# Fitting a nanobody to a PqqD family protein

How can a binder cover exposed hydrophobic side chains while accommodating the acidic groups beside them? That is the problem at this site on a PqqD family protein from Bacteroidota, and the binder is a 114-residue nanobody. Nothing here is measured in a lab: the structures are computed, and each effect is judged from a model's prediction of the interface.

Target: MNNMKNFTISNKGVAFENFIDEIVVVNLPIGYYYSLKGSARALFLHIVNGSNREILSKFIVSNFEVTMEDAVSAAEDFITKLDGHNLLVETMNVEDIIPNEMIERTPFDIPTIEIYDDMKELLSLDPIHDVDSVQGWPLKK

Starting nanobody: DVQLQESGGGLVQAGGSLRLSCAASGSIDSLFVIGWWRQAPGKEREFVARILLGRLTGLADSVKGRFTISIDSAENTLALQMNRLKPEDTAVYYCFALRGSQYWGQGTQVTVSS

Structure prediction before any mutation:
């Protein structure tokens, strides 16, 4: 069980990118990658800024058509899944959810994480990992 | 679907250089992975180099220090600069992309003579 009170997304060998309709997360040390869509994508982005069980539950209720009871359950399941893959680390920085009645709540799908381990060689940690975007070849066109 | 087309292969003497290019039909910046694999005669296809999340480069140990991988966003192409080529680099080189599904190019032959 996850004992972290406050958490965010790990920065130890973990990277992610927010594409148009999904977040793709990579865990470079173990060579796994993950796809998060719909509610899972929203929950993940919220956690990037720091969260906890209470705050994540409030976030879910504020943004989705779901009861607090179901939000608490979904939050716990989602946190447990992320922690099981070492995707969370402790943080001191969390911001509480201020209710905003102008946010239109949307239908809630159960947050799921698609998990893939078939590209381990491609995902190995590599010390040459940050090619300067202005130094591509061919240079300048 | 993403379509990939390699170019730039050929015959080169050991110690020489080649630059491979891969054109993609969709935005290369929207791909989770884009990179190069190669297959030598009688061997399994092996990883060469990739760019992950549009920014994280990785190279196989056998090519580190000799090969450089890059994206040209303006031309929407992936490049592989291959320097100090060895006979062991002889293979068909495939452009590879991953976004939901895997996409492969047709391959370009690189032959390094002694």
């Amino acid at each position: 069980m996850n004992n972290m009170k406050n958490f965010t997304i790990s920065n130890k060998g973990v990277a992610f990118e927010n594409f148009i309709d999904e977040i793709v997360v990579v865990n470079l040390p173990i060579g796994y990658y993950y796809s998060l869509k719909g509610s899972a994508r929203a929950l993940f982005l919220h956690i990037v800024n720091g969260s906890n069980r209470e705050i994540l539950s409030k976030f879910i209720v504020s943004n989705f058509e779901v009861t607090m009871e179901d939000a608490v359950s979904a939050a716990e399941d989602f946190i447990t899944k992320l922690d099981g893959h070492n995707l969370l680390v402790e943080t001191m920085n969390v911001e509480d959810i201020i209710p905003n009645e102008m946010i239109e709540r949307t239908p809630f799908d159960i947050p799921t994480i698609e998990i893939y381990d078939d590209m381990k060689e491609l995902l190995s940690l590599d010390p040459i990992h940050d090619v300067d975007s202005v130094q591509g070849w061919p240079l300048k066109k | 679907d993403v379509q990939l087309q390699e170019s730039g292969g050929g015959l080169v003497q050991a110690g020489g250089s080649l630059r491979l290019s891969c054109a993609a039909s969709g935005s290369i910046d929207s791909l989770f992975v884009i990179g190069w694999w190669r297959q030598a005669p009688g061997k399994e296809r092996e990883f060469v180099a990739r760019i992950l999340l549009g920014r994280l480069t990785g190279l196989a140990d056998s090519v580190k220090g000799r090969f450089t991988i890059s994206i040209d966003s303006a031309e929407n192409t992936l490049a592989l600069q291959m320097n100090r080529l060895k006979p062991e680099d002889t293979a068909v080189y495939y452009c590879f992309a991953l976004r939901g599904s895997q996409y492969w190019g047709q391959g370009t032959q690189v032959t390094v003579s002694s």

Residues are numbered sequentially along each chain, not by an antibody scheme. All mutations are in the binder, and each mutant is made from and compared with the working design, the best so far.

## Contacts across the three CDR loops

Q: Choose one label for the predicted effect of F96Y: beneficial, detrimental, or neutral.

A: Detrimental. F96, in CDR3, rests against target M119 and L122. Tyrosine only grazes L122, and the binder shifts, bringing its L53 against target V26. The added hydroxyl probably suits this nonpolar spot poorly.

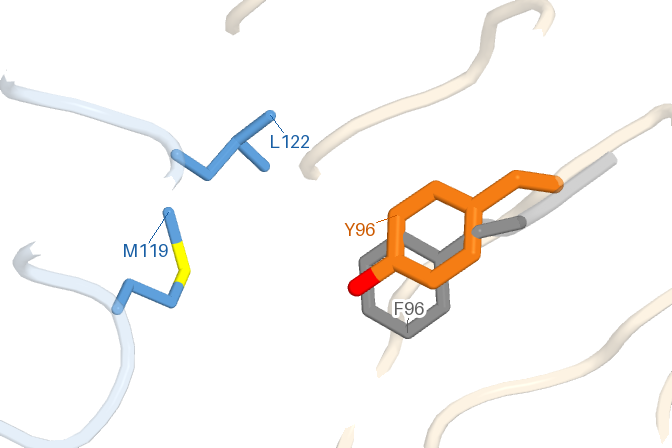
F96Y beside target M119 and L122, with the old side chain gray, the new one orange and target residues blue. In every panel, a dashed line is a polar contact in that particular model; the text counts only contacts that most of the models share.

Q: True or false: R55N is predicted to weaken binding.

A: True, the prediction is weaker. R55, in CDR2, forms a salt bridge with target E17 and a hydrogen bond to the backbone of target F16. Asparagine is shorter and uncharged, so it probably cannot replace them, and the model finds no reliable placement for the mutant.

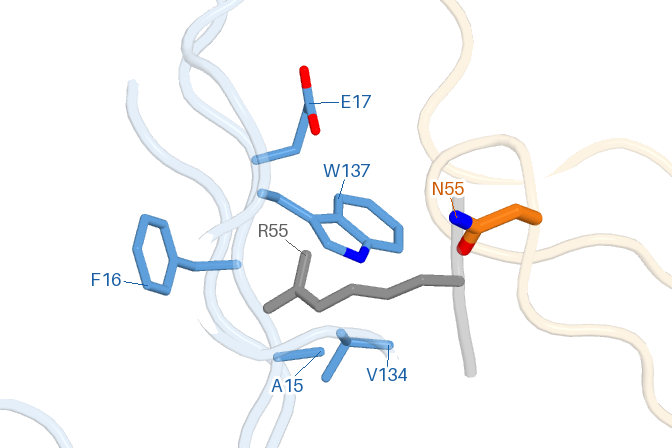
R55N near target A15, F16 and E17.

Q: Does F32Y improve predicted binding?

A: No, it stays about the same. F32, in CDR1, lies against target V24 and Y33. Tyrosine keeps both, adds target F19 and E22, and hydrogen-bonds to E22. The binder shifts and its L56 meets target V134, yet these extra contacts bring no clear gain. F32 stays.

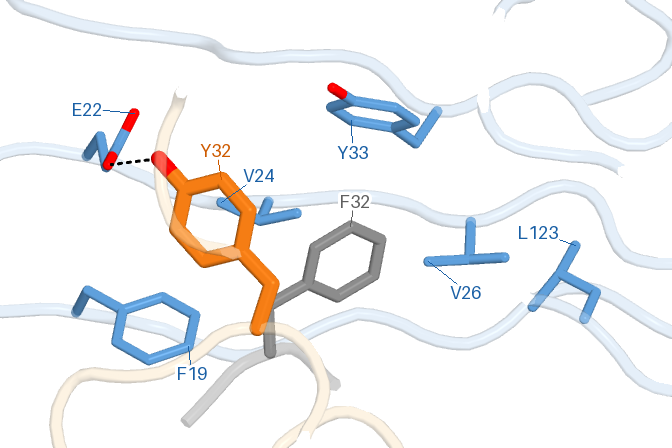
F32Y among target F19, E22, V24 and Y33.

Q: Is L53E predicted to be beneficial, detrimental, or neutral?

A: Strongly detrimental. L53, in CDR2, nestles among target A15, F16, E17, F19 and V24. With glutamate, the modelled complex becomes uncertain. Burying a carboxylate in this largely hydrophobic patch, next to acidic E17, is likely to be costly.

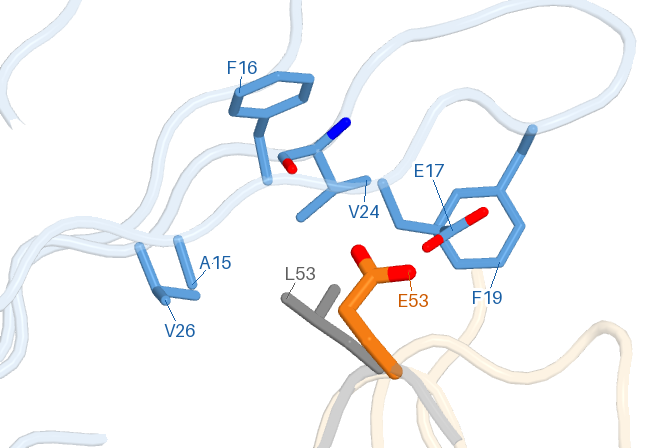
L53E laid onto the earlier design's pose, with target A15, F16, E17, F19, V24 and V26.

Q: True or false: R50H lowers the expected affinity.

A: True, it is expected to fall. R50, in CDR2, touches target L122 and hydrogen-bonds to its backbone. Histidine keeps the contact but loses the bond, perhaps for lack of reach. The binder moves, and new contacts from its L53 to target V26 and its L98 to target M119 apparently do not compensate.

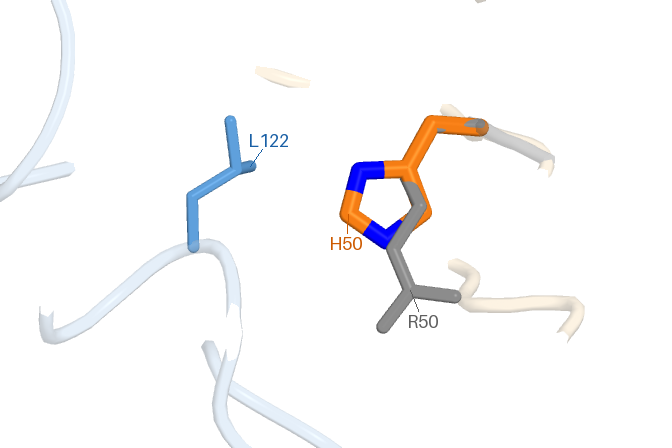
R50H beside target L122, with the old binder laid onto the new pose.

## Around the edges of the site

Q: Does S30K/Q102L make the binder bind better in the model?

A: No, it is predicted to bind worse. S30, in CDR1, only brushes target F19, while Q102, in CDR3, leans on target M119. The mutant adds a charge at one position and removes a polar amide at the other. It has no dependable modelled arrangement, and neither mutation can be singled out.

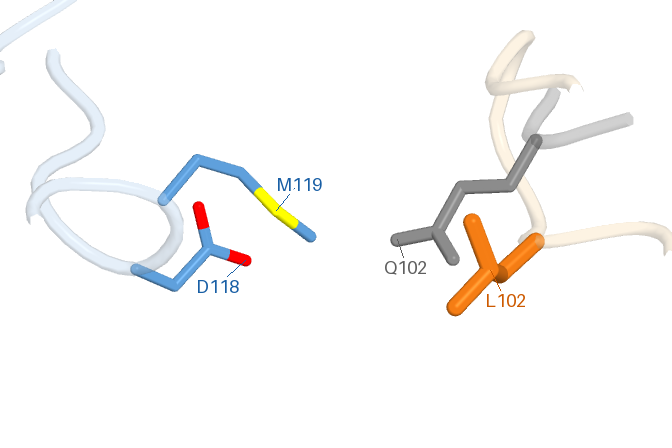
Q102L near target D118 and M119.

Q: Which label fits the prediction for L56V: beneficial, detrimental, or neutral?

A: Detrimental, by a wide margin. L56, in CDR2, makes only glancing contact with target A15, yet with valine the model cannot place the binder reliably. The contacts do not explain so large a loss. Valine's branching near the backbone might disturb the loop.

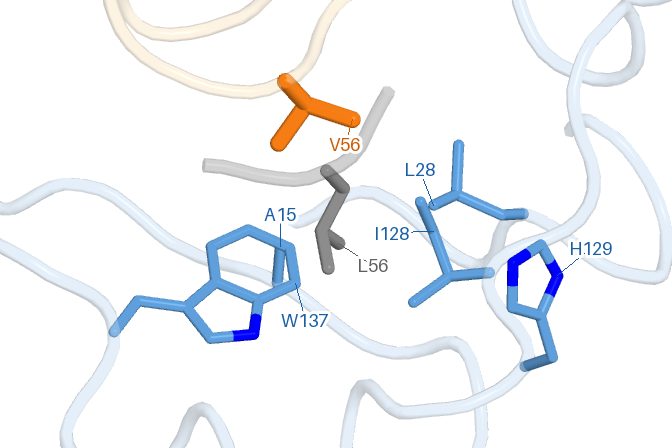
L56V with target A15, L28, I128, H129 and W137.

Q: True or false: R55S/S101G gives a weaker predicted binder.

A: True, computed binding weakens. Serine at 55 gives up arginine's bonds to target F16 and E17 and makes no lasting contact. Position 101, in CDR3, has none before or after. Given the R55N result, losing arginine is the likelier cause, though glycine may contribute. The starting sequence remains the working design.

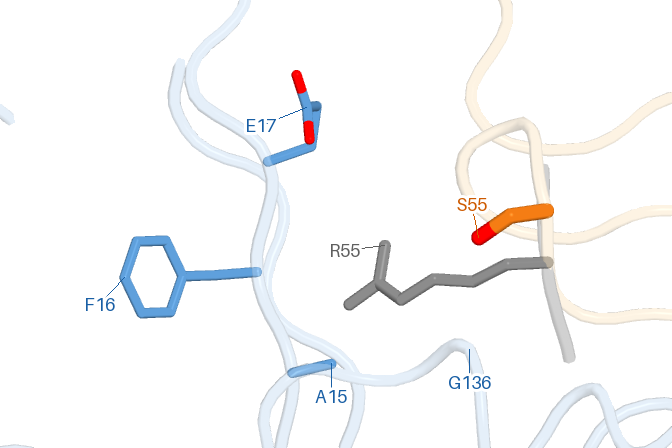
R55S near target A15, F16, E17 and G136.

## CDR3 and the target's strands

Q: Does G100Y raise the predicted affinity?

A: Yes, it rises greatly. G100 has no consistent contact with the target. Tyrosine lies against target Y33, S35 and Y116 and hydrogen-bonds to target E22 and S35, so its ring and polar hydroxyl seem well matched to this mixed surface.

The binder also shifts. Its F47 and R50 leave target L122, while F47 reaches target D126, L52 reaches target L28, and L53 reaches target V26. The backbone hydrogen bond from R50 is evidently dispensable in this arrangement. This mutant becomes the working design.

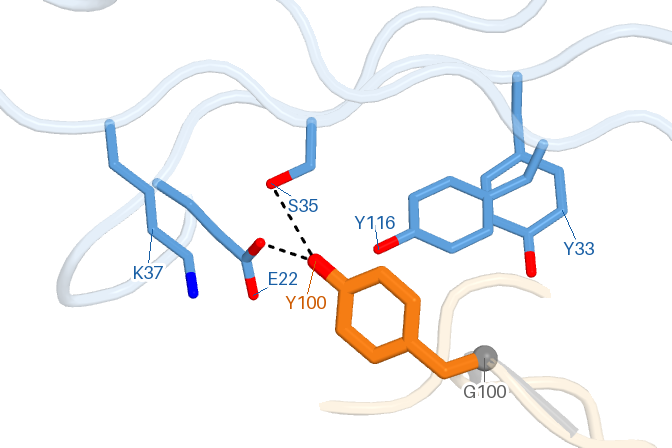
G100Y with target E22, Y33, S35 and Y116, the old binder laid onto the new pose.

Q: Label the computed effect of Y100A: beneficial, detrimental, or neutral.

A: Severely detrimental. Alanine removes the ring that covers target Y33 and Y116, along with the hydroxyl, and no convincing complex emerges. With both glycine and alanine far behind, the benefit appears to come from the tyrosine side chain more than from stiffening the loop. Y100 stays.

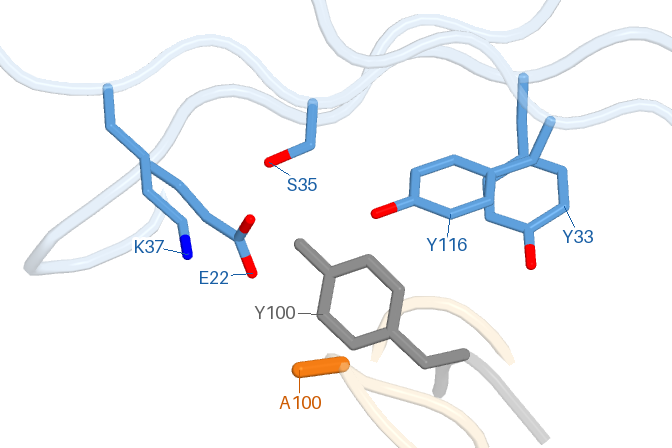
Y100A near target E22, Y33, S35 and Y116.

## CDR1 and the neighbouring loops

Q: True or false: V33L/I34V weakens modelled binding.

A: False, it is predicted to strengthen. In CDR1, the binder's V33 scarcely reaches target M119, whereas the longer leucine sits against it. Position 34 stays out of steady contact. Elsewhere, the binder's L56 trades target V134 for W137, L98 gains target D118, and L52 loses target L28. Better coverage of M119 is a plausible reason, but the two mutations are not tested separately. Both enter the working design.

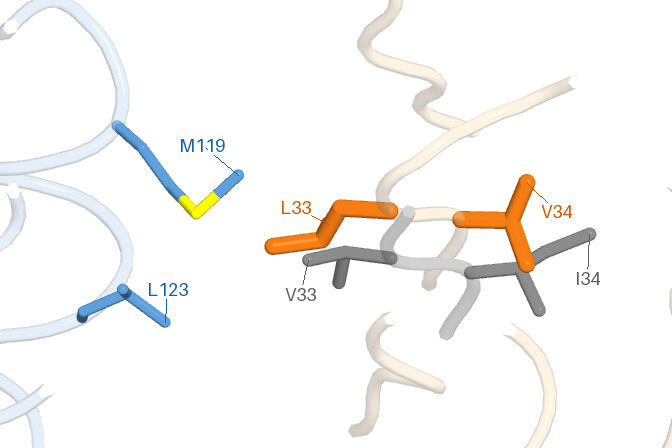
V33L/I34V with target M119 and L123.

Q: Is L31F expected to bind the target better?

A: No, predicted binding hardly changes. Leucine and phenylalanine at this CDR1 position both just skim target F19, so the larger ring seems to find no additional surface. L31 stays.

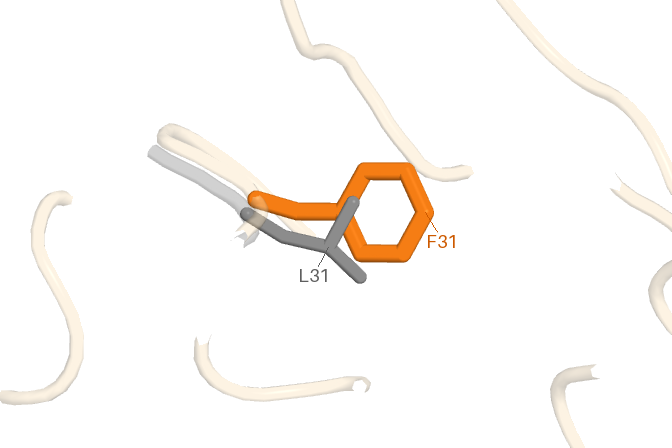
L31F, with no target residue close enough to be drawn.

Q: Choose a label for L31V/L98P as predicted: beneficial, detrimental, or neutral.

A: Detrimental. Position 31 still only skims target F19. L98, in CDR3, contacts target Y33, D118 and M119, but proline keeps only M119. As the binder shifts, its L33 and L52 lose M119 and its L56 loses target W137. Its F47 and R50 return to target L122, and L52 meets target L123. Proline's short reach and constrained backbone are the likelier cause, although L31V may share the blame.

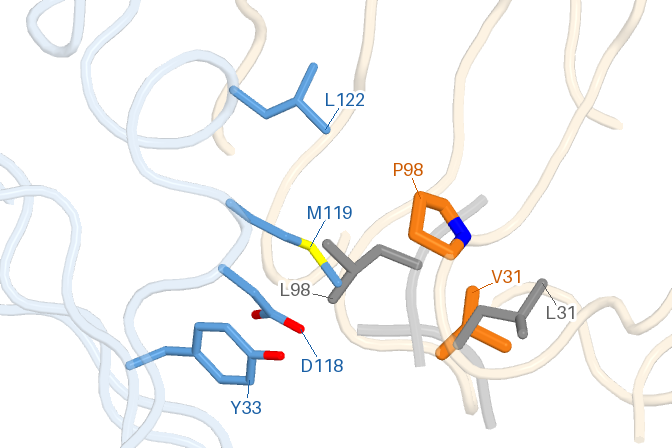
L31V/L98P with target Y33, D118, M119 and L122.

Q: True or false: L98F reduces predicted affinity.

A: False, the model favors it. Phenylalanine keeps leucine's contacts with target Y33, D118 and M119 and extends to target L122. The binder's L52 moves from target M119 to L123, while Y100 loses a backbone hydrogen bond to target Y33 and its packing against target S35. The broader ring probably fills this space well enough to outweigh those losses. F98 joins the working design.

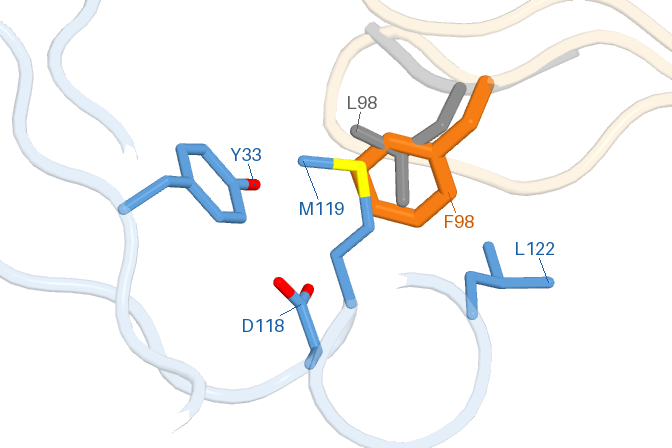
L98F among target Y33, D118, M119 and L122.

Q: Does S30N/L53R improve binding in the prediction?

A: No, it is predicted to be far worse. S30 is marginal to target F19, but L53 now contacts target A15, F16, E17, F19, V24 and V26. The mutant cannot be positioned with confidence. S30N is not tested alone, but the parallel with L53E suggests that this patch tolerates neither charge, even with acidic E17 nearby.

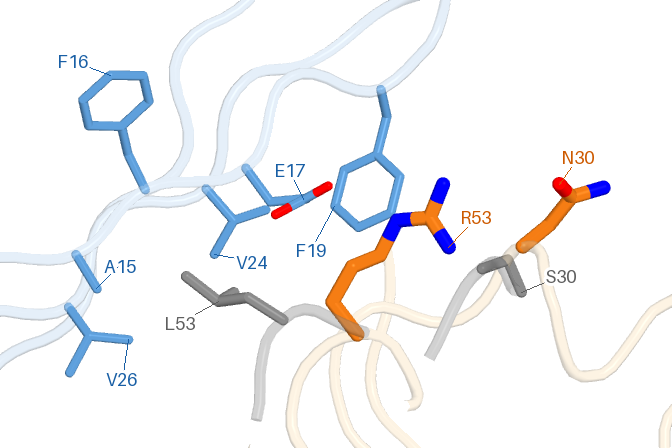
S30N/L53R with target A15, F16, E17, F19, V24 and V26.

## What the target wants

The best design carries V33L/I34V/L98F/G100Y. It is predicted to bind far better than the start, with a confidently modelled interface.

Final nanobody: DVQLQESGGGLVQAGGSLRLSCAASGSIDSLFLVGWWRQAPGKEREFVARILLGRLTGLADSVKGRFTISIDSAENTLALQMNRLKPEDTAVYYCFAFRYSQYWGQGTQVTVSS

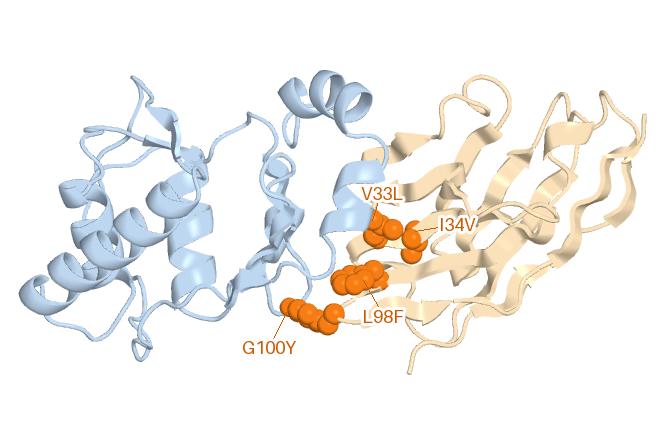
The whole final complex, with the target pale blue, the binder pale orange and the side chains that differ from the start as orange spheres.

On the target's strands and adjoining loop, the predictions favor hydrophobic L53 over target F19, V24 and V26, flanked by the binder's L52 and an aromatic ring at 32. Polar partners complete this side: R55 pairs with target E17, R99 with target E22, and Y100 hydrogen-bonds to target E22 and S35 while covering target Y33 and Y116. Y100 brings the largest predicted gain.

Around target M119, L122 and L125, the predictions favor bulky nonpolar side chains: F96, F98 and probably L33, supported by framework W37 and F47.

They disfavor a charge at binder position 53, short neutral replacements for R55, valine at 56, a hydroxyl on F96, a small residue at 100 and probably proline at 98. Histidine at 50 also fares worse, at least in the starting pose. L31F and F32Y offer no clear predicted benefit, so extra bulk or contacts alone do not ensure a better design.